# A nanobody against a Brachyspira sugar-phosphate nucleotidyltransferase

The target was a sugar-phosphate nucleotidyltransferase from Brachyspira, or possibly one domain of it.

Target sequence: MENNKNKSIRKLKTSSSIVKNYEYFTPSEAVYPIAELLKKYNINNILEPCDTNNNSNITKVLKEYNFNVYTSYIKENNYILNMPIQTNVFVVTNPPYSIKDDFIEKSIYLIEKNIINGFAFLLPTMALHGVKRHKFFNKLNNLGFSIKTLIFDKRVEFTSFENIKSLNKPWFDVAWFVFIKEKEVSNEVSFVKLQKKEKDNFEHLLV

Starting nanobody, numbered sequentially along the chain: QVQLVESGGGLVQPGRSLRLSCAASGYSGTIRYMAWYRQAPGKQRELVASIGIEGVTNYADSVKGRFTISRDNGKNTVYLQMNSLKPEDTAVYYCNVGGKEYWGQGTQVTVSS

Backbone model:
Amino acid sequence: MENNKNKSIRKLKTSSSIVKNYEYFTPSEAVYPIAELLKKYNINNILEPCDTNNNSNITKVLKEYNFNVYTSYIKENNYILNMPIQTNVFVVTNPPYSIKDDFIEKSIYLIEKNIINGFAFLLPTMALHGVKRHKFFNKLNNLGFSIKTLIFDKRVEFTSFENIKSLNKPWFDVAWFVFIKEKEVSNEVSFVKLQKKEKDNFEHLLV
Amino acid sequence: QVQLVESGGGLVQPGRSLRLSCAASGYSGTIRYMAWYRQAPGKQRELVASIGIEGVTNYADSVKGRFTISRDNGKNTVYLQMNSLKPEDTAVYYCNVGGKEYWGQGTQVTVSS
């Protein structure tokens, strides 16, 4: 059985999944709510494990918010969540949706090893459903982690490298799923505004 | 070039108020995150207050209820209203935008009898 690193790389190369296309171009306006939430929790050190050369809008927005942002890229050994050289980081990313459960499971493992102190993933809102996901959520609650879901007021529009003009309207909505340690576990849904679309973070890459 | 110009510092008596402002010029578009930091002699620079593009604010515990941060996006300007000033608020106050990249030169606030 091939490991998760090989599965993610192959799925990105096959170009058959809408989830794969959205992994490349998180819009900046989708990042503001998680940046503002993490500032309220005095979180300062972030790992974005799906970024190369500090080019993702997640990395750029979080740096504008004065986070210390560390990055890694999926072509490295153990691409899902490489064992970072910095411990005590909070993970923020828009992971490959076809392997989202592998990302969640690895993140729980890293929490249990005291390597990371929480994580936030931009996922399809329907990821709230499912027996396997609820097992993950219950385990995180038992470890003292609250689950915060940030629901946007508008559909987030992803721009893919291959389909920039044809991907105005994804087939599903996304939300931030935030797993953050608190003294008292409190699972919450919050409703957040999707800010006006930015001039672009992606457009120079397409010329 | 991006330039940050702080104003509004000075010498005031305890219990009085000051309003700091910081205008950013040369920045294209709306600044996303704006913050005030301060540095007292012999101490490290510390966050006083911050405000994000969605209007979410954060305050150091020592200033909650006394200080209010606000912003004018049309002018790329951030303000710090400082009420009920105490001697321990004495510091150089720095404006920060764009992450770690852009800092003002600082404005002195001195609270003394």

Every structure and binding outcome described here came from prediction, and none from experiment.

## Around the target's Glu36 and Asn66

The first step, Y33F, ranked about level with the starting design. In the binder's CDR1, Tyr33 had rested against the target's Lys39, Glu64, Tyr65 and Asn66. Phenylalanine kept all of these but Glu64, suggesting that the ring mattered more than its hydroxyl. The starting design remained the reference, the best so far and the basis for the next mutation.

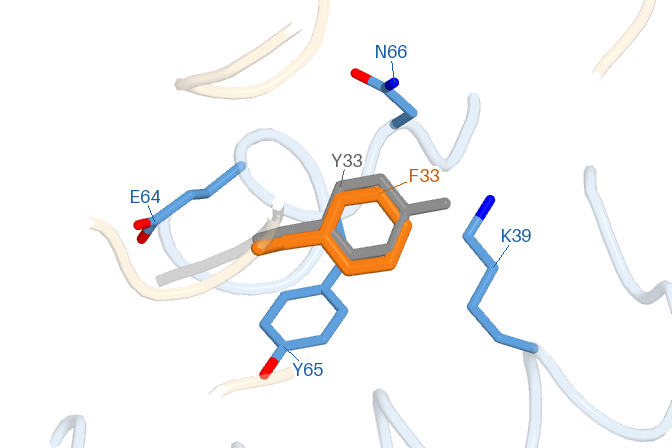
Y33F beside the target's Lys39, Glu64, Tyr65 and Asn66, with the old side chain in gray, the new one in orange and target residues in blue. Here and below, any dashes link polar atoms that lie close in one sampled model; some don't hold up in repeat predictions, and the text doesn't count them.

G55E, in CDR2, also left predicted binding essentially unchanged and was not kept. Glycine and glutamate alike only grazed the target's Glu36, so the added charge probably lay too far out to matter.

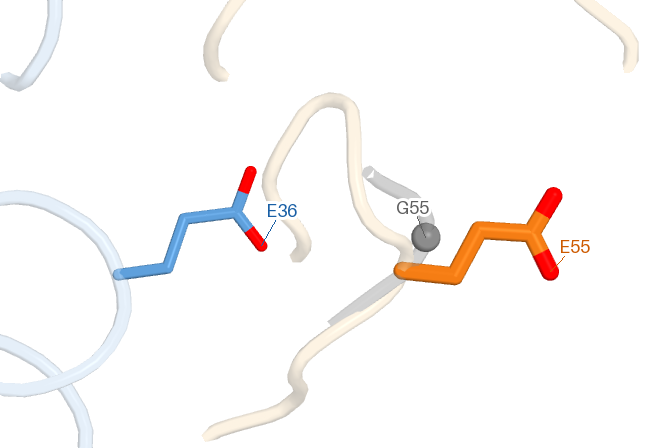
G55E with the target's Glu36.

N96W brought a large predicted loss and was discarded. The binder's Asn96, at the base of CDR3, had formed a hydrogen bond with the target's Asn66. With tryptophan there, the complex could not be modelled reliably. A bulky indole may not have fitted where a small amide had.

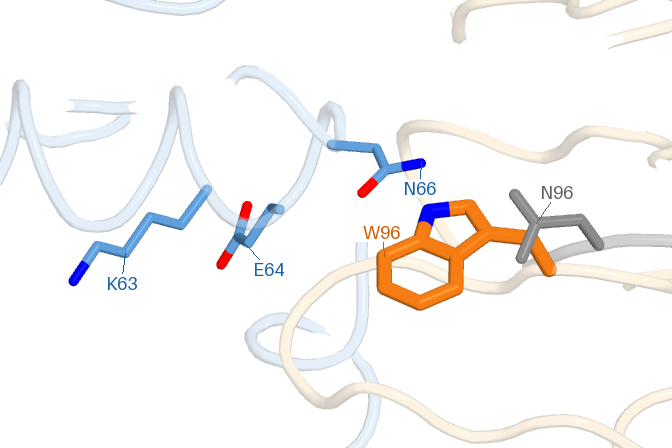
N96W with the target's Lys63, Glu64 and Asn66.

G52F likewise ranked far worse. The binder's Gly52, in CDR2, had made only glancing contact with the target's Glu36 and Tyr65, and the phenylalanine variant had no dependable binding position.

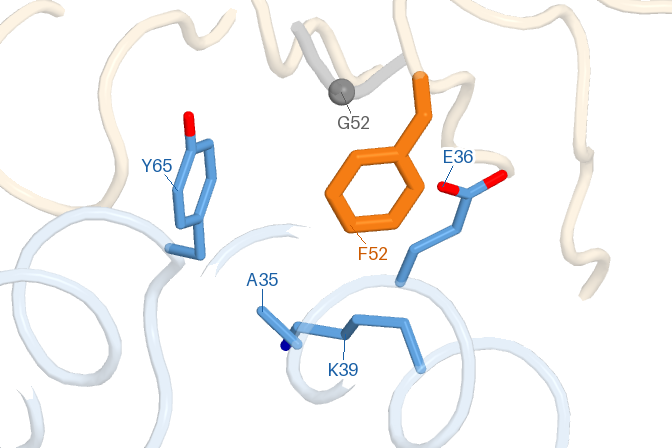
G52F with the target's Ala35, Glu36, Lys39 and Tyr65.

G52R, at the same position, was also predicted to bind far worse. Arginine might in principle have paired with the target's Glu36, but again no convincing complex emerged. Since aromatic and charged side chains fared alike, the likely problem was a lack of room, or a backbone shape that needed glycine. Gly52 stayed.

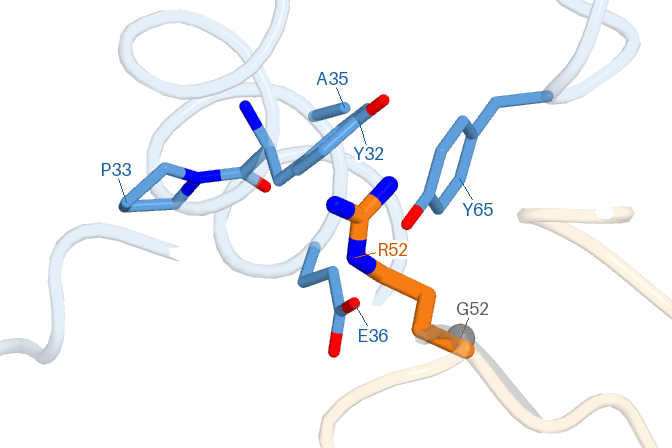
G52R laid onto the earlier design's pose, with the target's Tyr32, Pro33, Ala35, Glu36 and Tyr65.

E54Y ranked better and became the new reference. The binder's Glu54, in CDR2, had lain against the target's Tyr32, Pro33, Glu36 and Gln195, placing its negative charge near that of Glu36. Tyrosine preserved this packing and a backbone hydrogen bond to Glu36 while removing the repulsion. It also reached the target's Lys193, packing against it and hydrogen bonding to its backbone. The close approach of like charges had also vanished with Y33F and G55E, without benefit, so the ring and its new contacts probably contributed to the gain.

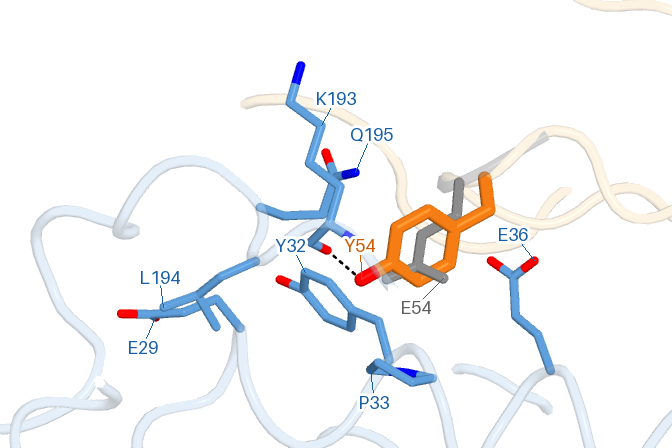
E54Y with the target's Glu29, Tyr32, Pro33, Glu36, Lys193, Leu194 and Gln195.

## CDR1 and the acidic residues opposite

R32Y produced a large predicted loss against the new reference and was dropped. The binder's Arg32 had hydrogen bonded to the target's Tyr32, packed against that residue, Glu64 and Glu198, and formed a salt bridge with Glu64. The variant could not be placed with confidence. A rigid, neutral ring was probably a poor substitute for a flexible cation between two acids.

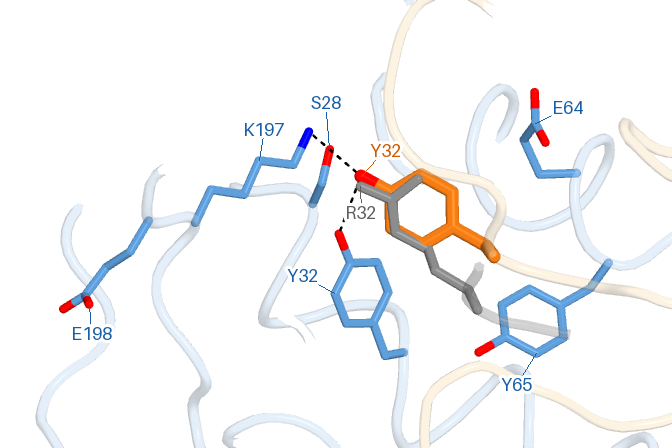
R32Y with the target's Ser28, Tyr32, Glu64, Tyr65, Lys197 and Glu198.

Y27H was predicted to bind better and joined E54Y in the reference. The binder's Tyr27 had only brushed the target's Glu64, and histidine made no persistent contact, so direct interactions did not explain the gain. Nearby, the binder's Ile31 began to pack against the target's Phe202, hinting that the smaller ring let CDR1 settle differently.

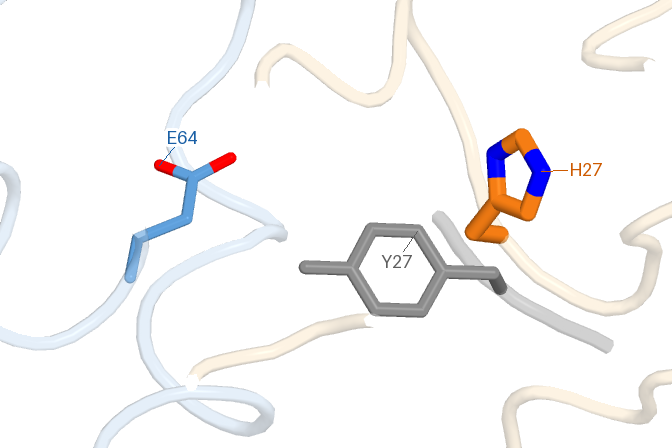
Y27H with the target's Glu64.

R32K made no appreciable difference to the ranking. In this reference, the binder's Arg32 formed its salt bridge with the target's Glu198. Lysine kept that bridge and the packing against the target's Tyr32 and Tyr65. It gave up the hydrogen bond to Tyr32 and touched Gln195 instead of Glu64, while a few neighboring contacts lapsed. Taken with R32Y, this suggested that a long, positive side chain was the main requirement. Arginine was retained.

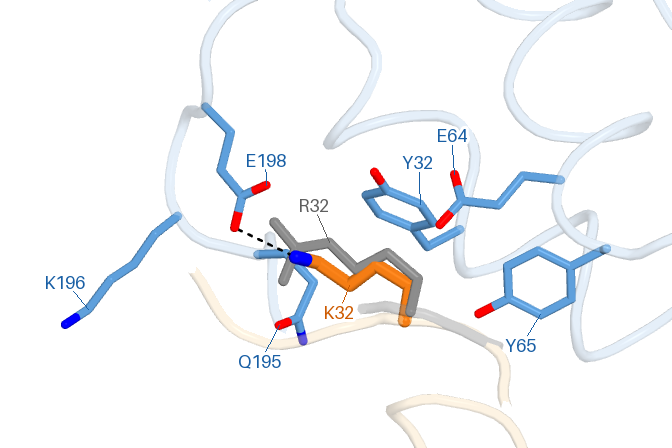
R32K with the target's Tyr32, Glu64, Tyr65, Gln195, Lys196 and Glu198.

G99E, in CDR3, ranked far worse and was set aside. The binder's Gly99 had shared a main-chain hydrogen bond with the target's Glu64. Glutamate lost that bond and brought a negative charge close to Glu64. The nanobody shifted, its Arg32 switching from the target's Glu198 to Glu64 and its Ile31 leaving the target's Phe202. Repulsion and added bulk could both have been responsible.

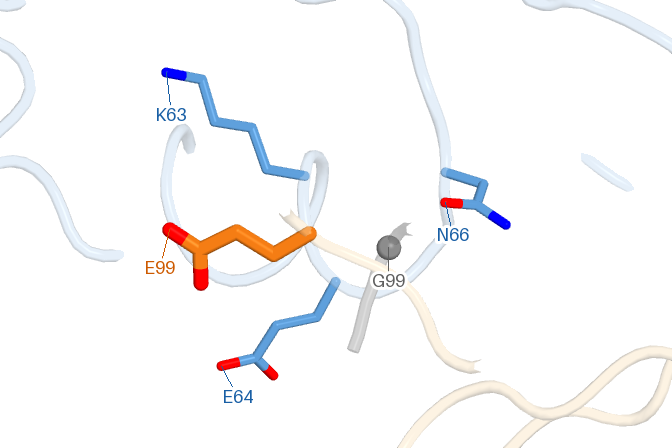
G99E with the target's Lys63, Glu64 and Asn66.

## The target's C-terminal stretch

G29N gave a predicted loss, leaving the reference unchanged. Both glycine and asparagine at this CDR1 position made only marginal contact with the target's Glu198. The differences lay along the loop: the binder's Thr30 lost its backbone hydrogen bond to Glu198, Ile31 left the target's Phe202, and Arg32 stopped packing against the target's Glu64. Glycine may have allowed a bend that positioned these residues.

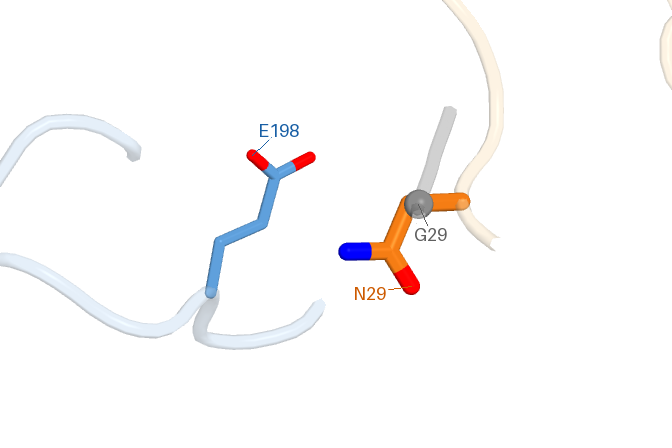
G29N with the target's Glu198.

T30F was predicted to bind worse and was not adopted. The binder's Thr30 had hydrogen bonded to the target's Glu198 through both backbone and side chain. Phenylalanine made neither bond and merely skimmed the target's Lys199. The binder's Arg32 gained a salt bridge to the target's Glu64 but lost its packing against Tyr65. A small hydroxyl group seemed to suit this spot better than a hydrophobic ring.

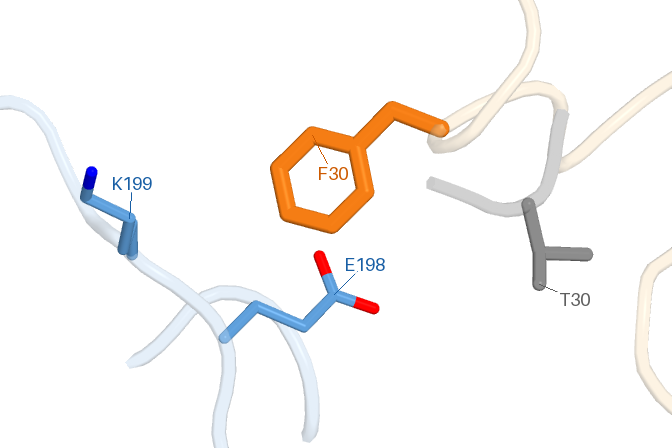
T30F with the target's Glu198 and Lys199, the old binder laid onto the new pose.

S28G also ranked worse, so serine stayed. The binder's Ser28 had formed a hydrogen bond with the target's Asn201, whereas glycine had no lasting contact. The binder's Ile31 again came off the target's Phe202, and Arg32 lost both its packing on the target's Tyr65 and its bridge to Glu198. A second consecutive glycine may have left the loop too loose.

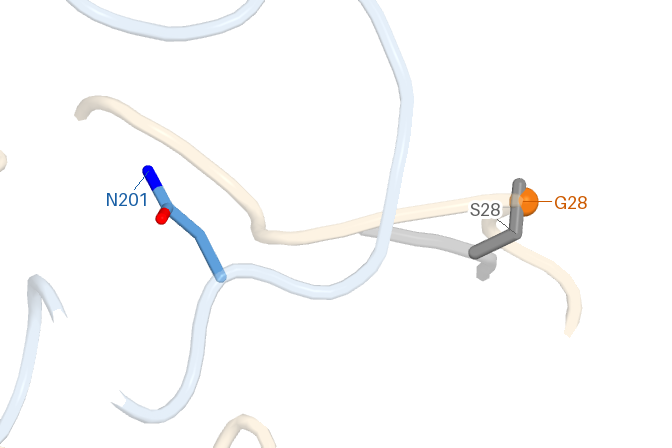
S28G with the target's Asn201.

E101Y yielded a predicted gain and was carried into the reference. In CDR3, the binder's Glu101 had leaned on the target's Leu205, and tyrosine packed against His204 instead. The binder's Gly98 and Lys100 gained backbone hydrogen bonds to the target's His204 and Asn66, respectively, and the binder's Tyr33 regained contact with Asn66. An aromatic ring is a natural partner for histidine, and it may have helped seat the whole loop.

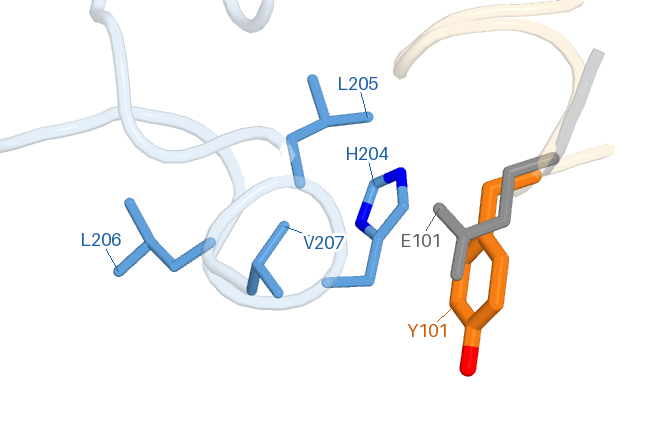
E101Y with the target's His204, Leu205, Leu206 and Val207.

S28T ranked about the same as this reference and was not kept. By then the binder's Ser28 had no consistent target contact. The threonine variant made a backbone hydrogen bond to the target's Asn201, without evident benefit. Either small hydroxyl-bearing residue appeared acceptable here.

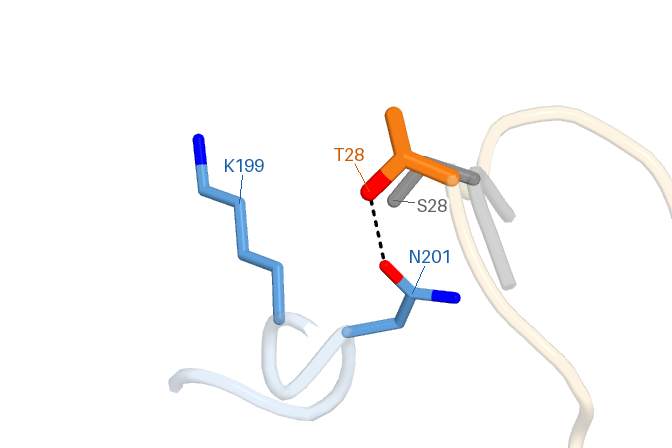
S28T with the target's Lys199 and Asn201.

## The interface as a whole

The best design carried Y27H+E54Y+E101Y. It ranked far better than the start, and its interface was predicted with confidence.

Final sequence: QVQLVESGGGLVQPGRSLRLSCAASGHSGTIRYMAWYRQAPGKQRELVASIGIYGVTNYADSVKGRFTISRDNGKNTVYLQMNSLKPEDTAVYYCNVGGKYYWGQGTQVTVSS

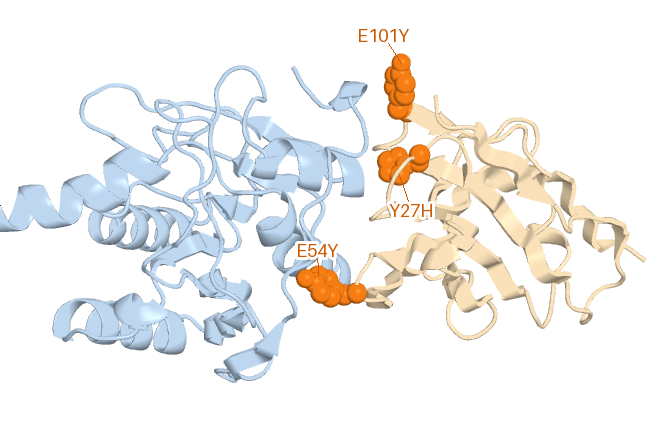
The final complex, with the target in pale blue, the binder in pale orange and the side chains that differ from the start as orange spheres.

The predictions favored tyrosine over glutamate at two binder positions: 54, spanning the target's Tyr32, Pro33, Glu36, Lys193 and Gln195, and 101, against its His204. They also favored a flexible cation, arginine or lysine, at binder position 32, within reach of the target's Glu64 and Glu198. Either tyrosine or phenylalanine served at position 33.

In the rest of CDR1, the preferred residues were His27, serine or threonine at 28, Gly29 and Thr30. In the final model, the binder's His27 lay against the target's Asn201 and Phe202. The binder's Ile31, Val97 and Tyr102, never varied, also gathered around Phe202, while its Tyr37, Asn96 and Lys100 hydrogen bonded to the target's Asn66.

The predictions argued against large side chains at binder positions 52 and 96, an acid at 99 facing the target's Glu64, aromatic rings at 30 and 32, and the swaps tried into glycine at 28 and out of it at 29. On this target, they favored keeping the small residues that seemed to allow close approach, and placing rings where there was room to pack.